# Fitting a nanobody to a BrnT family toxin

Arginines and histidines offer a binder charges and hydrogen bonds, while exposed hydrophobic side chains offer surface to bury. This site on a BrnT family toxin from Actinomycetes mixes both kinds of chemistry, and a nanobody has to accommodate them side by side. Every structure and effect described here is a prediction, and none comes from a measurement.

Target sequence: MYRELVWTEASEEHIARHSVRPDQVEDAVNGRPVLALRGRHDTTEVYGATADGRHLVVILAPALDGRWYVVTARDMTSNERRAFRRKGR

Starting nanobody: EVQLVESGGGLVQPGGSLRLSCAASGFTISDAFMSWVRQAPGKGLEWIGRILAGGILGYNPSLQSLVTISRDNSKNTLYLQMNSLRAEDTATYYCARMDFDSGDIREYWGQGTTVTVSS

Here is the predicted structure of the unmutated complex.
Amino acid sequence: MYRELVWTEASEEHIARHSVRPDQVEDAVNGRPVLALRGRHDTTEVYGATADGRHLVVILAPALDGRWYVVTARDMTSNERRAFRRKGR
Amino acid sequence: EVQLVESGGGLVQPGGSLRLSCAASGFTISDAFMSWVRQAPGKGLEWIGRILAGGILGYNPSLQSLVTISRDNSKNTLYLQMNSLRAEDTATYYCARMDFDSGDIREYWGQGTTVTVSS
């Protein structure tokens, strides 16, 4: 299911620090399997993989209009990948 | 070194207003996810709101009508405006920088500034 993501210049700058592109974020959030967990300070942590197998954590913050702002995205740690794969059984 | 210093707390009468400041150093506030959080005596932490690097605000729905977050990028300073203060708003108020770019989310906190609402 698509999630409507909101991008800002800051969002793009933050993900670029991890060599992540907006299309990879969109791919991971809308792909399967995907895991969404409640984060700190009213954020949501979305764990997903791109079609080419990159495992990302996407940090989102909600907007009043039902959209989700991209705060940042990074690669999963080894522990996060292990936990993510167990869920995908 | 990341440092956050809150100021502007003090004694205020019910119904009054107060603006808290958070002076940041060691990073550029306009590039950061910043939050305000408070802790009333004997209570847990209560999230007030946040501002994203792009300036996009979000608030705790129960406090939304009473508070306003803003920043002054030229002074590298975050603000919390509080209006119509009540005794239940007595708390230590903290600003925090959230670094979501690391695998373990890093939080940088100030020392807090205490607001006492009492007649």

Numbering runs sequentially along each chain, with no antibody scheme. Residues belong to the nanobody unless marked as the target's. Each mutant is compared with the baseline, the best design so far.

## The binding loops and the target's arginines

Q: What does I56S/S102G do?

A: The pair is predicted to be harmless but no help, so the baseline stays. Originally, I56 in CDR2 rests against target Y69, and S102 in CDR3 makes a backbone hydrogen bond to target R74. The mutant docks differently, with S56 grazing target N79 and G102 bonding backbone to backbone with target R3, so the tie says little about the original contacts.

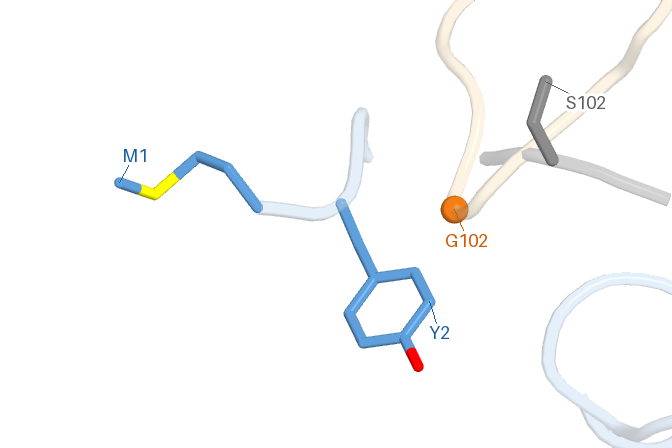
S102G near target M1 and Y2, with the old binder laid onto the new pose (old side chain gray, new orange, target residues blue). In every panel, a dashed line is a polar contact in that particular model; the discussion ignores those that don't recur across predictions.

Q: How does F100I/S102G fare?

A: It is predicted to impair binding severely. The F100 ring in CDR3 covers target T43, I59 and V71, a largely hydrophobic patch on the strands. The mutant cannot be placed reliably. Isoleucine may cover that patch poorly, and glycine may loosen the loop.

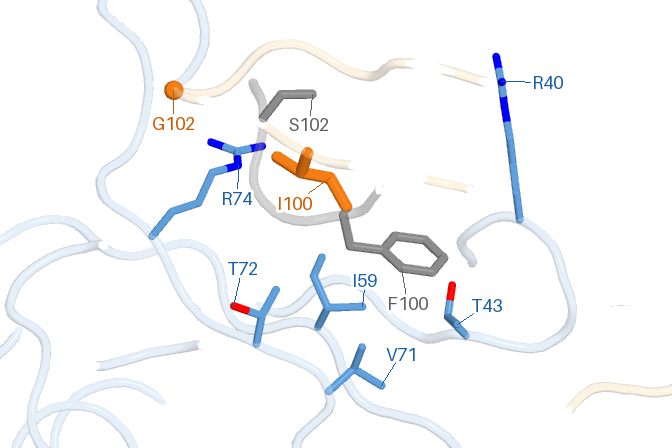
F100I/S102G laid onto the earlier pose, with target R40, T43, I59, V71, T72 and R74.

Q: What about I105T/E107D, further along CDR3?

A: This mutant is predicted to bind more tightly and becomes the baseline. I105 only skims target R40 and E45, whereas T105 settles against that arginine. D107 keeps the salt bridge to target R40, which also gains packing from M98 and F100 and a backbone hydrogen bond from D99. Together, the smaller side chains may let the loop close around it.

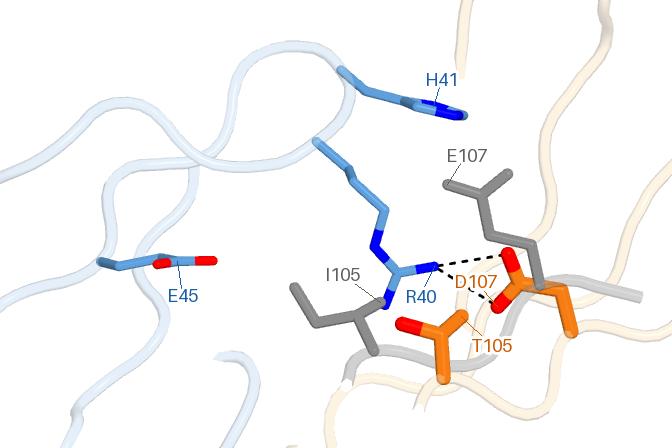
I105T/E107D with target R40, H41 and E45.

Q: What happens with S102D/D107T?

A: The change is computed to be strongly unfavorable, and no dependable docking emerges. S102 only brushes target R74, but D107 pairs with target R40, a salt bridge that neutral threonine cannot form.

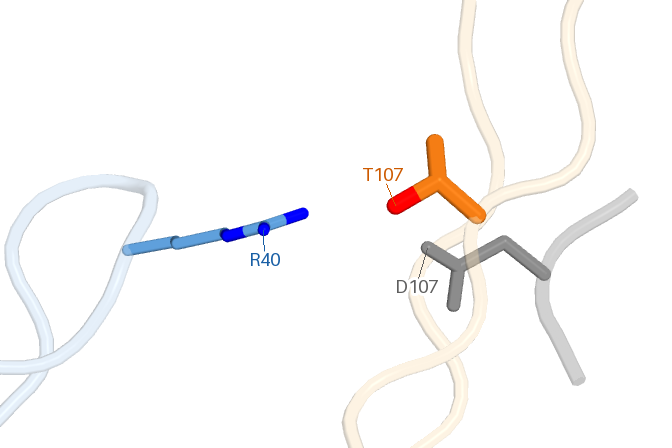
D107T beside target R40.

Q: And S102D alone?

A: It is predicted to diminish binding, though less than the pair, suggesting that D107T adds its own cost. Like serine, the aspartate hardly reaches target R74. Although F100 and D107 gain contacts, R50 loses its salt bridge to target D42, and D101 its packing against target T72. An extra charge without a close partner may unsettle the fit.

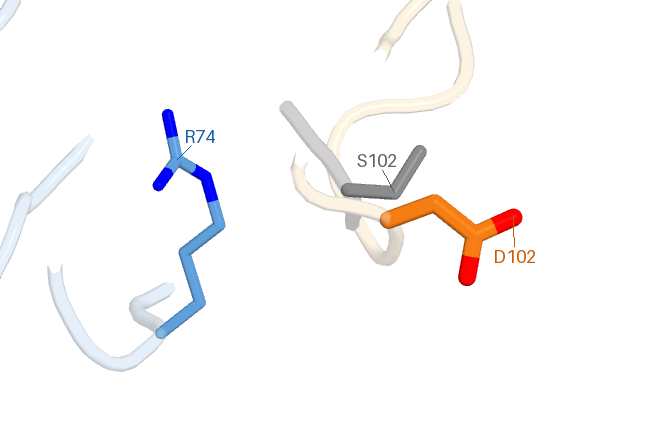
S102D beside target R74.

## Where CDR3 meets the target helix

Q: What is the effect of D101K?

A: It is predicted to be very harmful. D101 forms a salt bridge with target R17 and hydrogen bonds with target H14, H18 and T72. With lysine, the binding mode becomes uncertain, plausibly because a long, positive side chain replaces a compact, negative one next to an arginine.

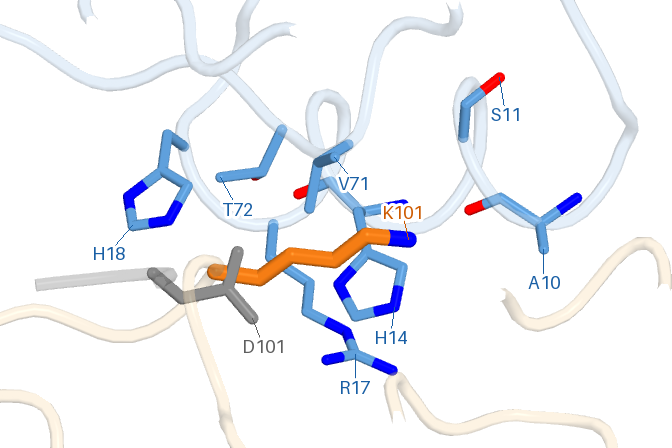
D101K laid onto the earlier pose, with target residues including H14, R17, H18 and T72.

Q: How does D101S/D107I compare with the baseline?

A: It is predicted to bind far more weakly and has no trustworthy placement. Serine can still hydrogen-bond, but neither new residue supplies the charge for the salt bridges to target R17 and R40. Either loss could contribute.

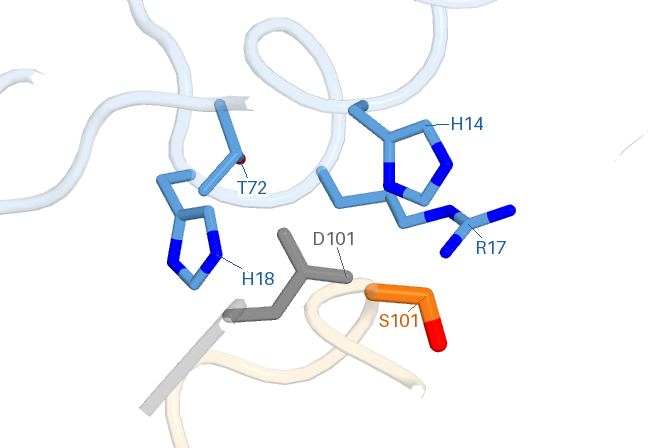
D101S laid onto the earlier pose, with target H14, R17, H18 and T72.

## CDR3 and CDR2 along the target's strands and loops

Q: What comes of M98L/G103P?

A: The pair is predicted to boost binding and is carried forward. L98 keeps methionine's contact with target H41 but loses target R40. Where G103 merely grazes target R74, P103 lies against target R74 and T77, and D101 adds packing against target H14. Proline may both add surface and stiffen the loop, though this mutant cannot separate the two mutations.

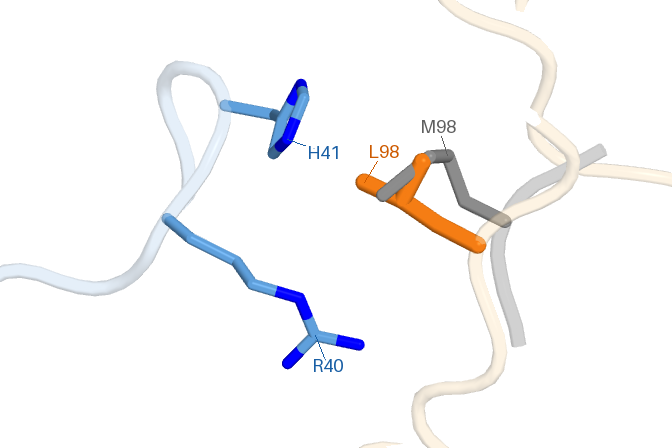
M98L with target R40 and H41.

Q: What does L52H do in CDR2?

A: It is computed to be unfavorable. L52 sits against target A61 and Y69, while histidine keeps only the tyrosine contact. F33 also loses touch with target H41. A polar, flat ring probably suits this hydrophobic spot less well than leucine.

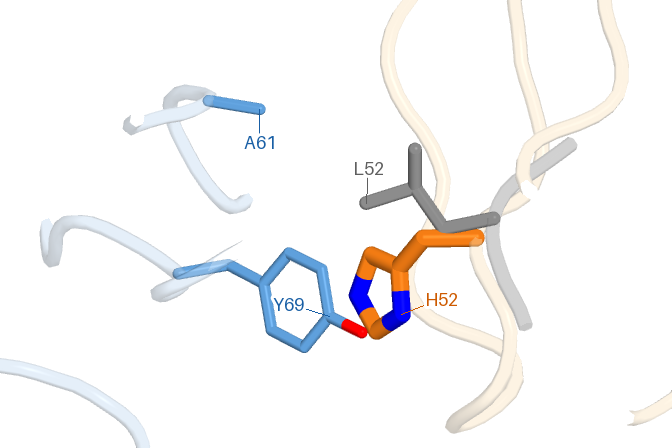
L52H with target A61 and Y69.

Q: How about G54A/D104E?

A: This pair is predicted to be helpful and joins the baseline. G54 scarcely meets target Y69, whereas A54 rests against it. Position 104 has no lasting target contact with either acid. The added methyl is the likelier explanation, but an indirect effect of E104 remains possible.

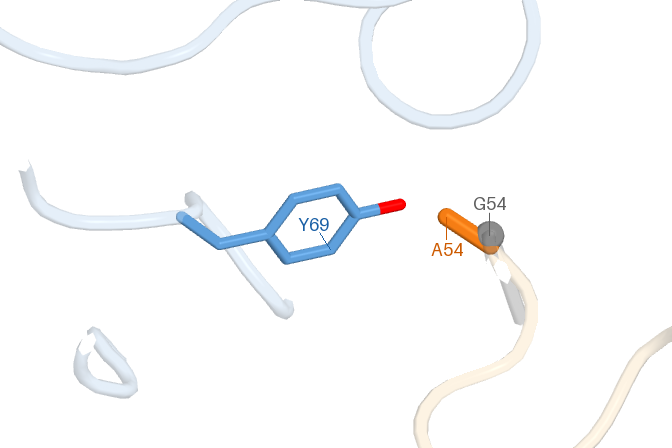
G54A beside target Y69.

Q: What happens when L98M restores methionine?

A: The reversal is predicted to improve binding and is kept. L98 touches only target H41, while the longer, flexible M98 also reaches target R40. That apparently outweighs the loss of F33 and S35 packing against target H41. It also suggests that proline drives the earlier M98L/G103P gain.

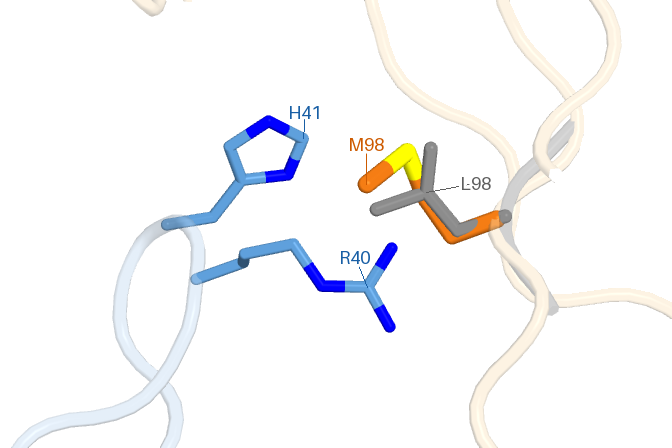
L98M with target R40 and H41.

## The center and rim of the interface

Q: What does L57I/D107W change?

A: It is predicted to diminish binding sharply. Position 57 loses a faint contact with target L64. W107 leans on target R40 and H41 but gives up the salt bridge, and D99 and F100 let go of that arginine. A54 also shifts from target Y69 to target T8. Bulk seems a poor substitute for charge here, although L57I may share the blame.

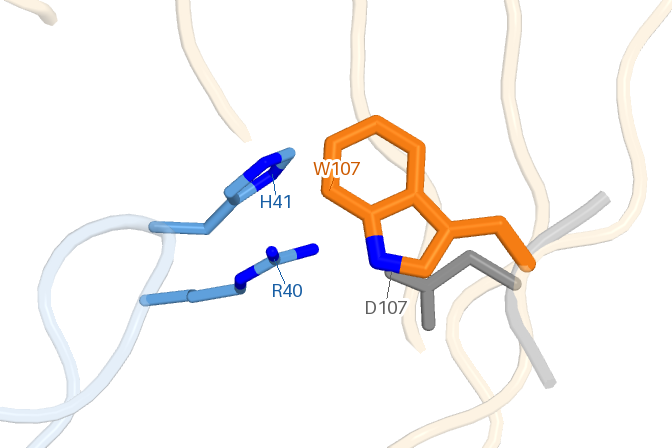
D107W with target R40 and H41.

Q: How does G58Y/F100E fare?

A: It is computed to be highly unfavorable, with no convincing docked arrangement. Glutamate puts a charge where the F100 ring covers target R40, T43, I59 and V71, and burying it is probably costly. Tyrosine may also crowd the place where G58 brushes target D42.

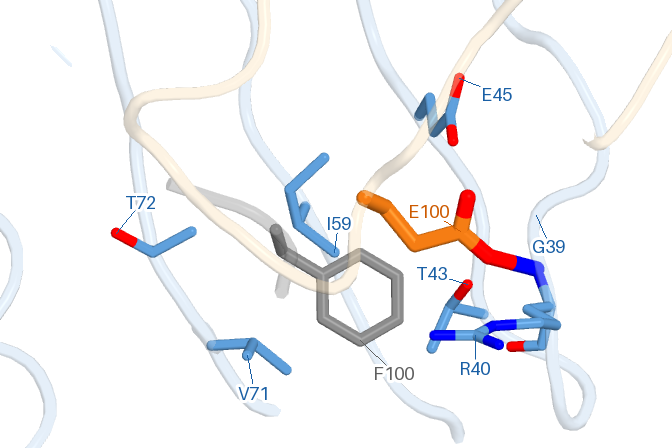
F100E with target residues including R40, T43, E45, I59 and V71.

Q: What about S35H/D101T?

A: This mutant is predicted to bind much more weakly, and its position is unresolved. S35 in CDR1 hydrogen-bonds to target H41, where a larger histidine may not fit. Threonine is close to aspartate in size but cannot replace its salt bridge to target R17.

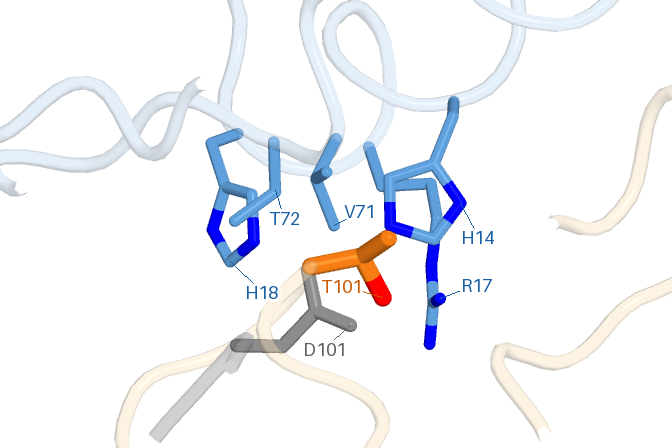
D101T laid onto the earlier pose, with target H14, R17, H18, V71 and T72.

Q: What follows from G58H/D101F?

A: The pair is predicted to impair binding greatly. No reliable complex shows why, but phenylalanine offers neither the charge nor the hydrogen bonding that the D101 side chain brings to the target helix. Histidine meanwhile adds bulk near target D42.

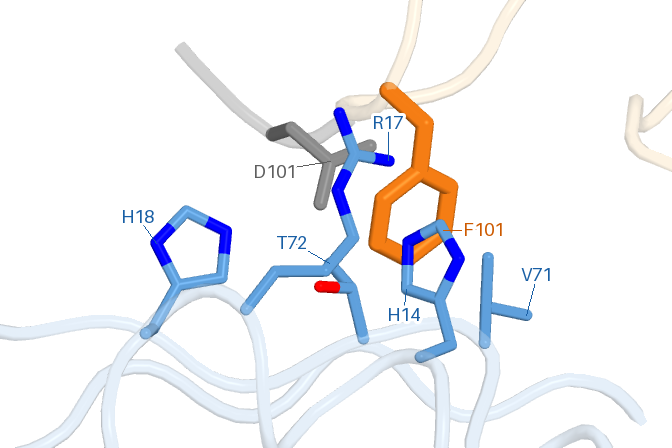
D101F laid onto the earlier pose, with target H14, R17, H18, V71 and T72.

Q: What is the effect of L57Y/F100M?

A: It is predicted to be severely harmful. Y57 loses the light touch on target L64. M100 retains target V71 but leaves target R40, T43 and I59, and D101 stops packing against target T72. Renewed packing of F33 and S35 against target H41 does not compensate. Hydrophobicity alone may be insufficient at position 100, though L57Y could contribute.

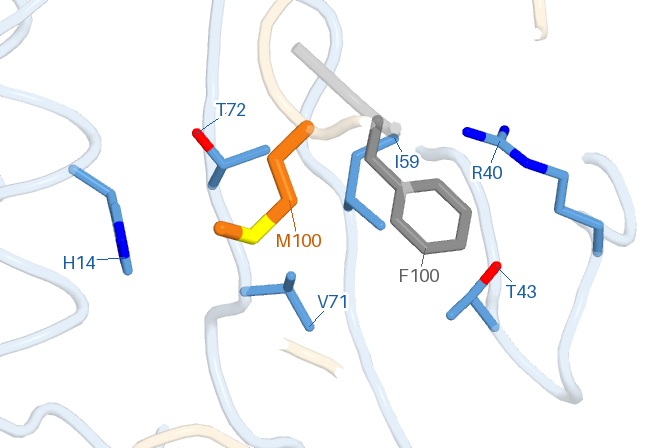
F100M with target H14, R40, T43, I59, V71 and T72.

## The whole interface

The best design is the baseline established by L98M, carrying G54A/G103P/D104E/I105T/E107D. It is predicted to bind far more tightly than the starting nanobody, and its interface is modelled with confidence.

Final nanobody: EVQLVESGGGLVQPGGSLRLSCAASGFTISDAFMSWVRQAPGKGLEWIGRILAAGILGYNPSLQSLVTISRDNSKNTLYLQMNSLRAEDTATYYCARMDFDSPETRDYWGQGTTVTVSS

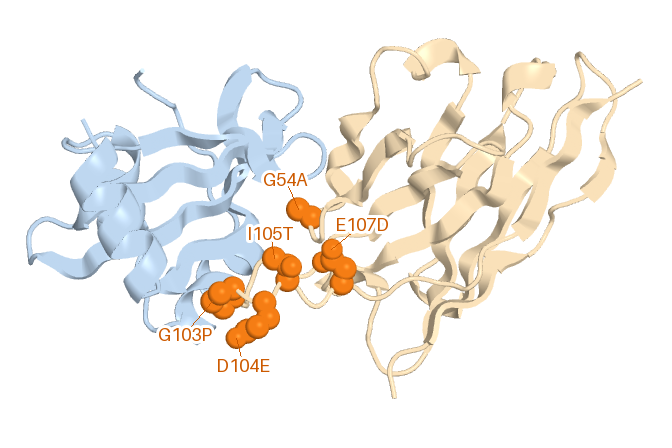
The final complex, with the target pale blue, the binder pale orange and side chains that differ from the start as orange spheres.

The predictions favor a CDR3 that combines short acids with an aromatic ring. D101 meets target H14, R17, H18 and T72, D107 pairs with target R40, and F100 covers target T43, I59 and V71. The case for D101 is the most direct, since positions 100 and 107 change only in double mutants. Flexible M98, small T105 and the D99 backbone help enclose target R40, while P103 rests on target R74 and T77.

In CDR2, the favored design uses nonpolar L52, A54 and I56 around target Y69. The target's H41 and D42 loop is held by a hydrogen bond from S35, packing from framework W47 and a salt bridge from R50.

The predictions argue against lysine at 101, aspartate at 102 and histidine at 52. With less certainty about individual causes, they also discourage neutralizing D101 or D107, replacing the F100 ring, and adding bulk at 35 or 58.